User: A histidine in a loop of the target, a bacterial FeS assembly SUF system protein, sits against a tyrosine and a lysine of a 77-residue minibinder.

The target is: MEPLRRRFPLGAATGEGGEVAPTPAAPPHPGGGPPGTCAPACEPLRQRVIAALHTVHDPELPADLVELGLVYRLDVEAGGQVAIAMTLTAPGCPVAQTFPGEVEQTVRQVAGVTEAKVTLVWDPPWGPDRMSQVARLQVGML

The starting binder is: QRIEKYLRKLSPKKARAALKVLEEFEGELSEEDMEFFARFMSGPRKNYGELKRRSKNLAFPEIFRRMMKRMVEELQQ

Computed backbone of the complex, before any changes:
Amino acid sequence: MEPLRRRFPLGAATGEGGEVAPTPAAPPHPGGGPPGTCAPACEPLRQRVIAALHTVHDPELPADLVELGLVYRLDVEAGGQVAIAMTLTAPGCPVAQTFPGEVEQTVRQVAGVTEAKVTLVWDPPWGPDRMSQVARLQVGML
Amino acid sequence: QRIEKYLRKLSPKKARAALKVLEEFEGELSEEDMEFFARFMSGPRKNYGELKRRSKNLAFPEIFRRMMKRMVEELQQ
């Protein structure tokens, strides 16, 4: 029986052996929003975290972090630990050095969150196909 | 009057969708918020700074996202 801790860590660089772990394949979360793990008892906290993430905006595109599809994974544990894997719209973006900390601080201020960790990932690369229809409308693609 | 000014900048399909959405949300928005919606639809990039400022009031982002979802639904019919 394989222990769950052998799963690829959320958002961690898993490039040991050459490839970043590209598996975005967590099933869609039943309550909507980014894929990831959340026990049913944590769903109210998860929704508060998602609402907070909607307040974080891309500096270039007129849409928020969630609508742009920049959040690849959101895990919420019963003790209030939140782990986020996210990306940016372009590699080498200057905000890469500061943006994870901004997102962590935003999430950490949510009632019930005890720990927030944001990991920046680059695989798979972000593309416009990850944008919600709302984001596409806001950026002028619809 | 000013809402119509901004809506005239949209394609006819988008203008009709925006009018329908404004009617659906009329009781939930101030006149100023309705004008902002129309202005944002006419130029999202140039109005994004104002959207970010209004989004600091958490109630406004939720209403605005609902309106955008309704716009998408109307445009996909």

How does it sit?

Expert: The structures are computed, and every effect on binding is a judgment drawn from a model's rating of the interface, with nothing measured. The binder's fourth helix meets that histidine, target His57, and the loop around target Pro62. Its fifth helix lies against target His54, Gln133, Val134 and Leu137.

User: The first step changes the binder with Pro61Ser, in the fifth helix. The proline has no steady contact with the target. What happens?

Expert: The design ranks higher and becomes the current lead. Ser61 only grazes target His54 and Thr55, while binder Tyr48 gains backbone hydrogen bonds to target Asp58 and Leu61, and binder Arg45 loses one to target Glu60. Removing a rigid proline may let the helix settle differently.

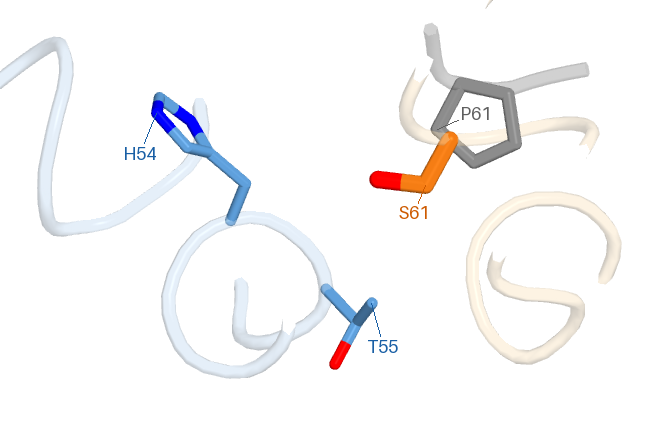
Pro61Ser near target His54 and Thr55, with the old side chain gray, the new one orange and target residues blue. Here and below, any dashes link polar atoms that lie close in one sampled model; the text goes by what most predictions agree on, which may be fewer bonds.

User: What about Gln76Asn? The glutamine just brushes target Gln133.

Expert: It is predicted to be tolerated, with no real gain, so the lead stands. The shorter amide brushes the same residue, suggesting that little depends on this contact.

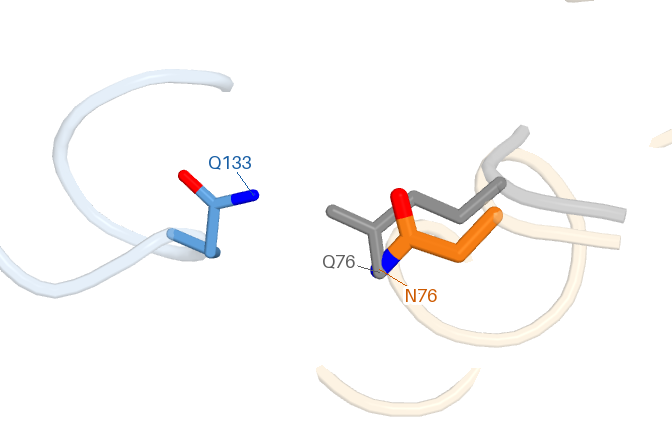
Gln76Asn beside target Gln133.

User: Lys14, in the second helix, hydrogen-bonds to the backbone of target Leu142. How does Lys14Trp fare?

Expert: It is expected to hurt and is dropped. Tryptophan rests on target Leu137 but loses the hydrogen bond. A flexible, positive donor probably suits the end of the target chain better than a bulky ring.

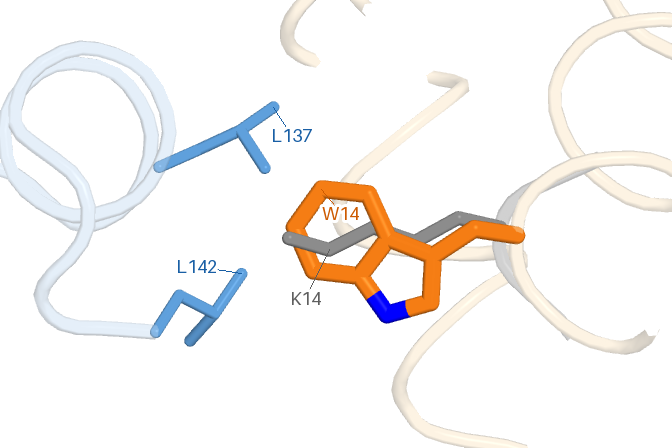
Lys14Trp with target Leu137 and Leu142.

User: Arg65, in the fifth helix, lies against target His54 and hydrogen-bonds to it. And Arg65Tyr?

Expert: That ranks lower, so arginine stays. Tyrosine touches target His54, Glu67 and Val134 and hydrogen-bonds to Glu67, but the bond to His54 goes, as does one from binder Tyr48 to target Ala63. The added contacts may not make up for losing a positive charge near acidic Glu67.

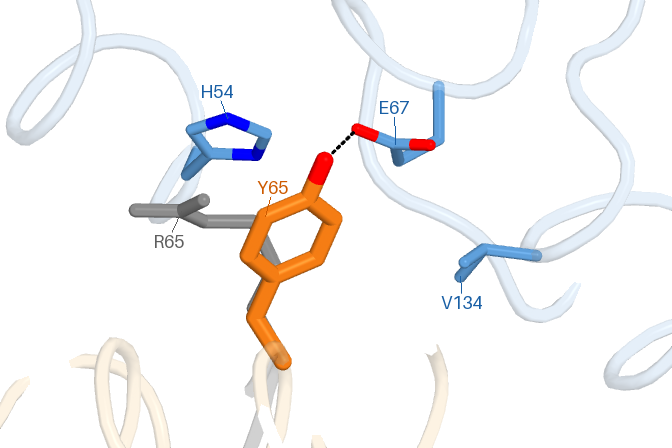
Arg65Tyr among target His54, Glu67 and Val134.

User: Glu23Lys reverses a charge in the second helix, where the glutamate makes no lasting target contact. Does it matter?

Expert: It is predicted to strengthen binding and joins the current lead. The lysine makes no lasting contact either, and binder Tyr48 loses its bond to target Ala63, so the contacts don't explain the gain.

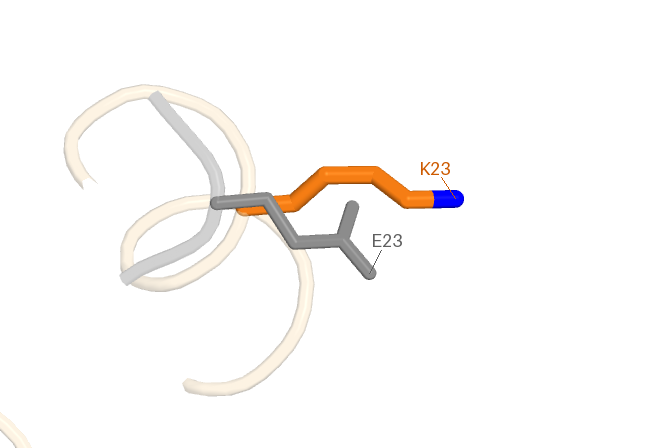
Glu23Lys, with no target residue close enough to draw.

User: This step pairs Phe40Ser with Met68Leu. Phe40, in the third helix, rests on target Gln138, and Met68, in the fifth, on target Val134 and Gln138.

Expert: The pair ranks far lower and is discarded. The binder shifts, leaving Ser40 skimming target Gly140, Met141 and Leu142, and Leu68 against target Val139 and Met141. Binder Pro44 also leaves target Gln138. The original side chains may anchor the pose, though neither change can be blamed alone.

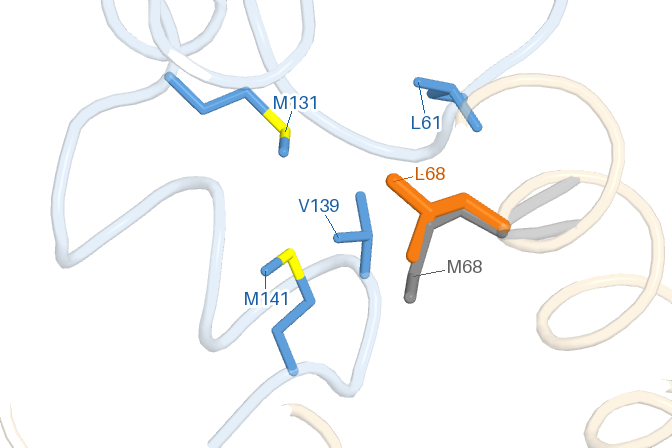
Met68Leu with target Leu61, Met131, Val139 and Met141, the old binder laid onto the new pose.

User: Met41, also in the third helix, sits against target Leu137. What does Met41Phe do?

Expert: It is predicted to be very damaging, and methionine is retained. The variant has no reliable pose, so its contacts are unknown. A rigid ring may not fit where a flexible chain does.

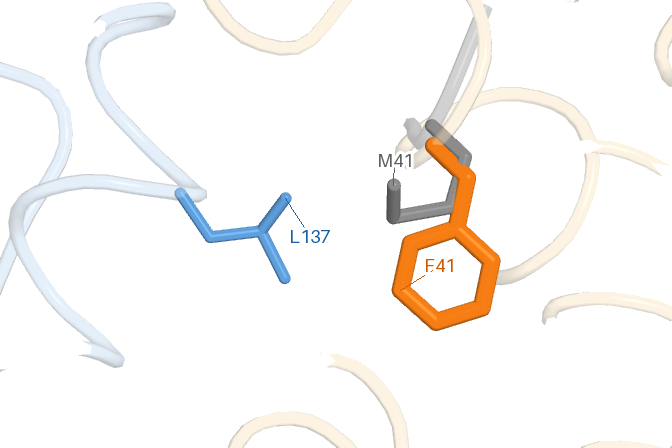
Met41Phe near target Leu137, the variant laid onto the earlier design's pose.

User: How about Arg65Ala? In the current lead, the arginine leans on target His54.

Expert: The predicted binding is much weaker, so the lead is unchanged. Alanine makes no steady contact, and binder Leu58 leaves target Ala51. Binder Tyr48 and Met68 gain contacts, but these apparently cannot replace arginine's reach and charge.

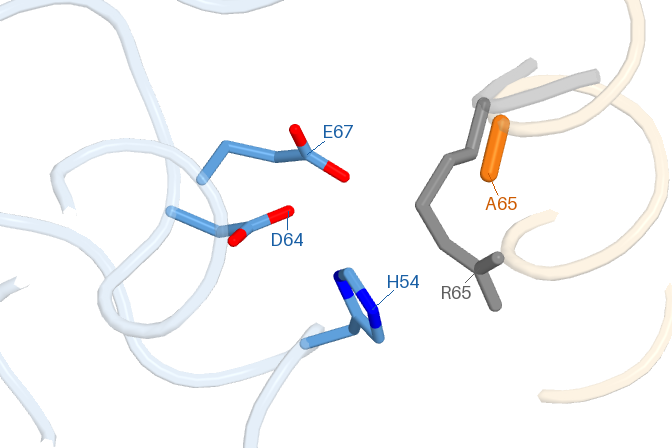
Arg65Ala with target His54, Asp64 and Glu67.

User: Leu51, in the fourth helix, only lightly touches target His57, Pro62 and Gln138. What comes of Leu51Ser?

Expert: It ranks far lower and is left behind. Serine has no stable target contact, and the pose moves: binder Lys52 leaves target His57 and binder Pro44 leaves target Gln138, while binder Arg45 finds target Gln138 and Val139. Leucine's nonpolar bulk may support the binder's shape despite its light contacts.

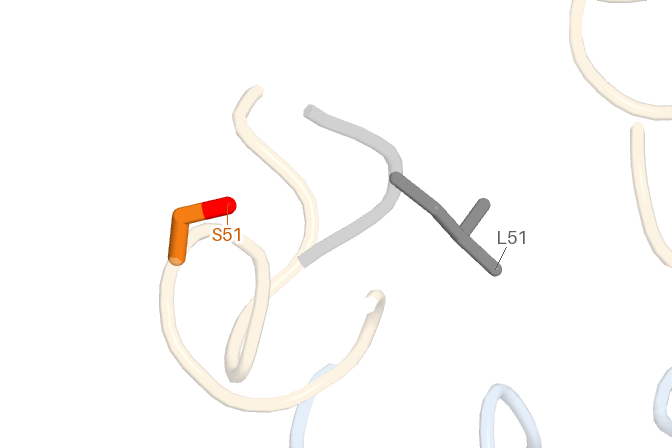
Leu51Ser, the old binder laid onto the new pose, with no target residue near enough to draw.

User: And Arg65Glu, replacing the arginine against target His54 with an acid?

Expert: This is expected to hurt badly and is not kept. Glutamate touches and hydrogen-bonds to His54, but brings negative charge close to target Glu67. Repulsion is a likely contributor, and a bond to the histidine does not appear sufficient.

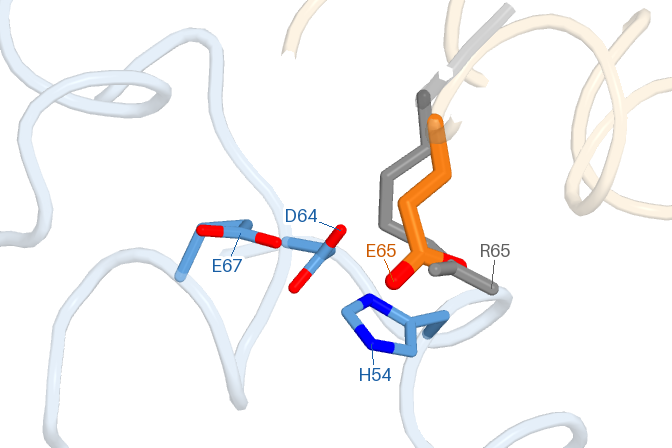
Arg65Glu with target His54, Asp64 and Glu67.

User: Arg2 sits in a loop at the binder's start, without steady target contact. What does Arg2Ser give?

Expert: The ranking is about the same, and the lead stays. Serine is likewise out of contact, which fits a position with little role in the interface.

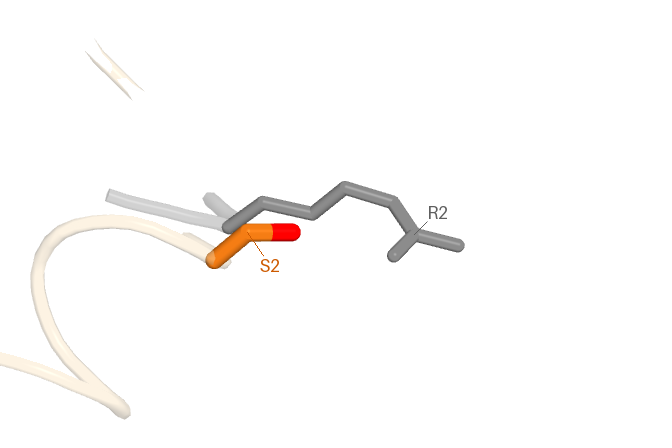
Arg2Ser, with no target residue within drawing range.

User: What about Lys14Arg, at the lysine bonded to the backbone of target Leu142?

Expert: It is predicted to be advantageous and enters the current lead. Arginine keeps that bond, while binder Leu58 gains contact with target Thr55, and binder Arg65 with target Glu67. Unlike tryptophan, arginine preserves the positive charge, and its longer reach may allow a better seating.

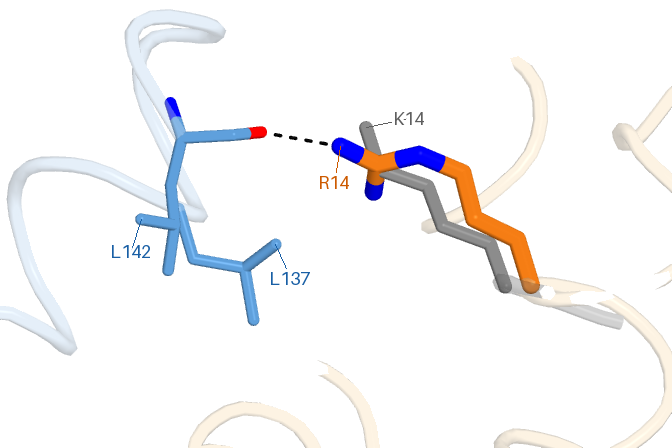
Lys14Arg with target Leu137 and Leu142.

User: Phe64, in the fifth helix, grazes target Gln138. How does Phe64Trp compare?

Expert: It ranks about level and is not adopted. Tryptophan hydrogen-bonds to Gln138, but binder Arg65 loses contact with target Glu67, so the effects may cancel.

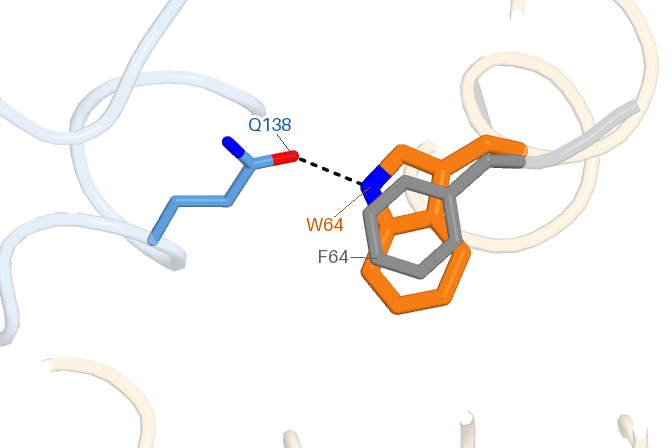
Phe64Trp beside target Gln138.

User: Now Arg65Asn comes with Lys69Met. Arg65 bonds to target His54 and lies against it and target Glu67, and Lys69 rests on target Val134.

Expert: Together they are predicted to weaken binding greatly, and neither is carried forward. Asn65 keeps the hydrogen bond but loses the packing, Met69 still meets Val134, and binder Leu58 leaves target Thr55. Losing arginine is a plausible cause given the earlier steps, but the two changes aren't separated.

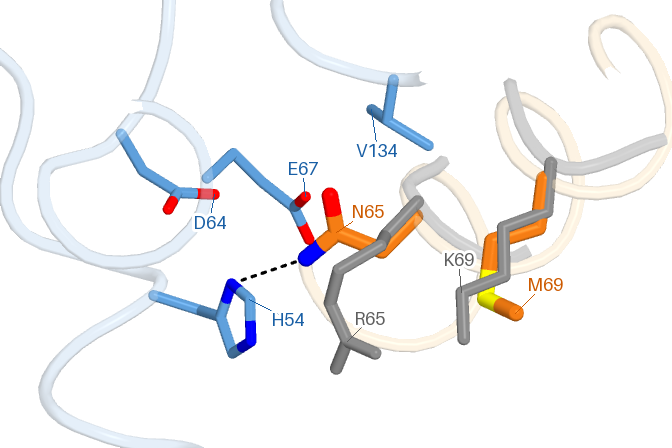
Arg65Asn and Lys69Met with target His54, Asp64, Glu67 and Val134.

User: What about Tyr48Arg with Leu58Tyr? Tyr48, in the fourth helix, touches target His57, Glu60, Leu61 and Pro62, and bonds to the backbone of target Asp58 and Leu61. Leu58, in the fifth, rests on target Ala51 and Thr55.

Expert: The pair ranks higher and becomes part of the current lead. Arg48 hydrogen-bonds to the backbone of target Pro59 and Glu60 and lies against Glu60 and Pro62. Tyr58 covers target Ala52 as well as Ala51 and Thr55. A positive donor plausibly suits the acidic loop, and a broad ring the small helical residues, but neither can take sole credit.

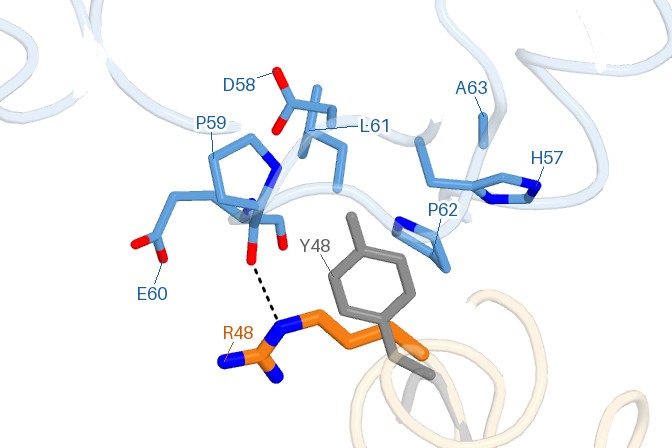
Tyr48Arg beside the target loop from His57 to Ala63.

User: Phe40 now sits against target Pro62 and Gln138. What does Phe40Arg do?

Expert: It is expected to hurt, so phenylalanine remains. Arginine bonds to the backbone of Gln138 but gives up the ring's packing. Binder Lys52 and Ser55 also leave target His57, though binder Leu51 gains target Pro62. This spot seems to prefer a nonpolar face.

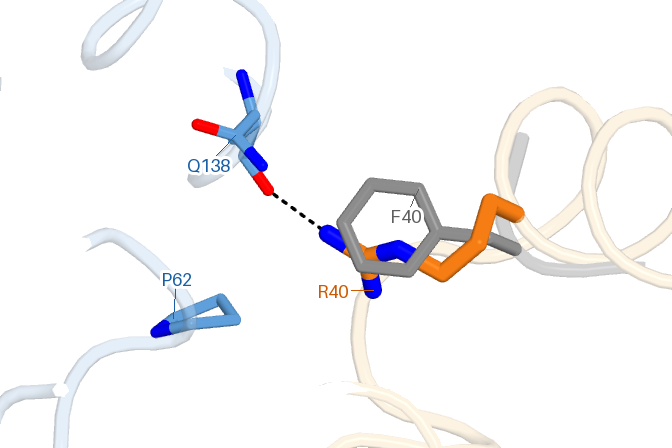
Phe40Arg with target Pro62 and Gln138.

User: And Arg48Lys? The arginine bonds to the backbone of target Pro59 and Glu60 and touches target Glu60 and Pro62.

Expert: The swap is predicted to be tolerated without improving the lead, which keeps arginine. Lysine loses the Pro59 bond, retains the Glu60 bond and Pro62 contact, and forms a salt bridge with Glu60. Either long, positive side chain appears to serve.

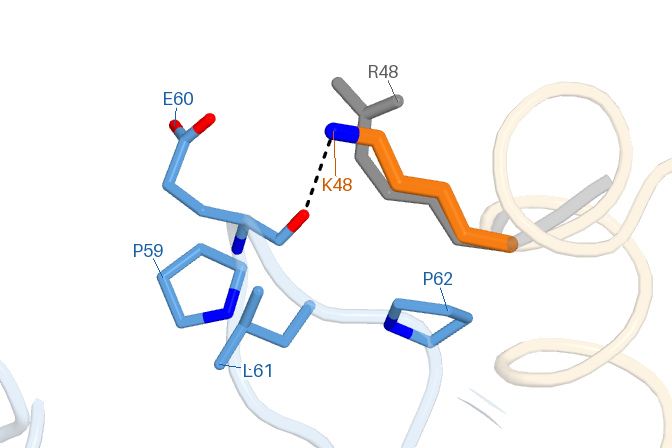
Arg48Lys with target Pro59, Glu60, Leu61 and Pro62.

User: Lys52, in the fourth helix, leans on target His57. How does Lys52Ala do?

Expert: The ranking hardly moves, and the lead is unchanged. Alanine still touches His57, suggesting that lysine's charged tip is dispensable. Binder Arg48 trades its bond to target Glu60 for contact with target Pro59 and Leu61.

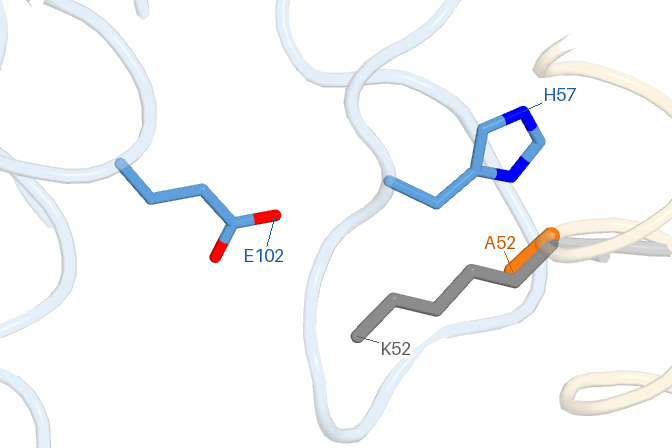
Lys52Ala with target His57 and Glu102.

User: What does Arg65Tyr do in the current lead, where the arginine lies against target His54 and Glu67?

Expert: It ranks far lower and is dropped. Tyrosine touches target Glu67 and Val134, but this time neither meets His54 nor bonds to Glu67. That may explain the steeper fall, on top of the lost charge.

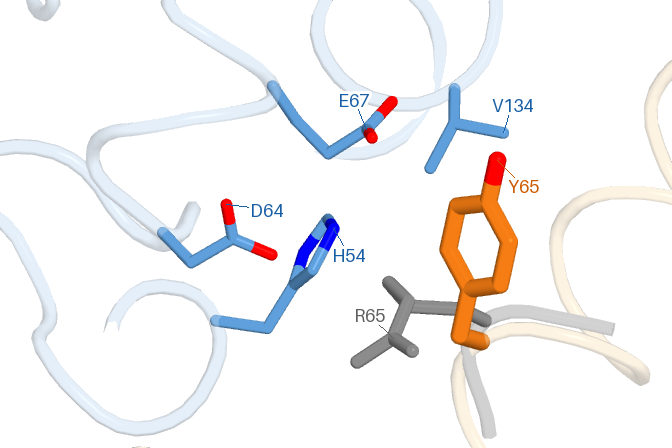
Arg65Tyr with target His54, Asp64, Glu67 and Val134.

User: Which design is best overall?

Expert: The one carrying Pro61Ser, Glu23Lys, Lys14Arg, Tyr48Arg and Leu58Tyr. It ranks far higher than the start, with a confidently predicted interface.

Its sequence is: QRIEKYLRKLSPKRARAALKVLKEFEGELSEEDMEFFARFMSGPRKNRGELKRRSKNYAFSEIFRRMMKRMVEELQQ

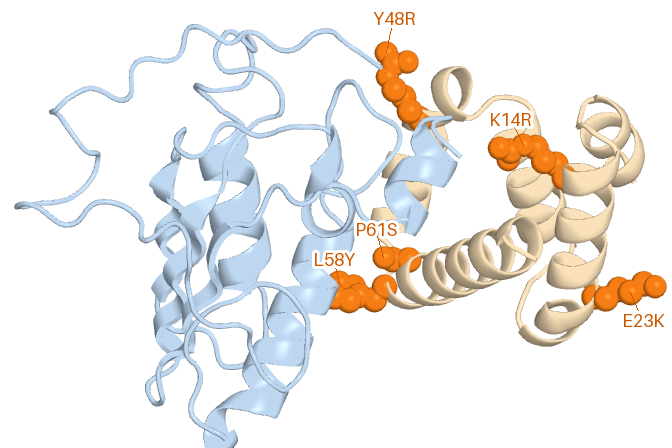
The final complex, with the target pale blue, the binder pale orange and side chains that differ from the start as orange spheres.

User: What does this target want from a binder?

Expert: The predictions favor long, positive side chains at three binder positions: Arg65 against target His54 and Glu67, Arg14 at the backbone of target Leu142, and arginine or lysine at 48 by target Glu60.

They also favor nonpolar packing. Binder Phe40 covers target Pro62 and Gln138, while binder Met68, Met71 and Val72 line the target helix bearing Val134 and Leu137. Binder Leu51, Lys52 and Ser55 surround target His57, though alanine suffices at 52. Binder Tyr58 covers target Ala51, Ala52 and Thr55, but is supported only in combination with Arg48. Serine at 61 and lysine at 23 are preferred despite little or no direct contact.

The predictions argue against replacing binder Arg65, and against tryptophan at 14, arginine at 40, phenylalanine at 41 and serine at 51. An added hydrogen bond is not expected to help when it costs packing or a well-placed charge.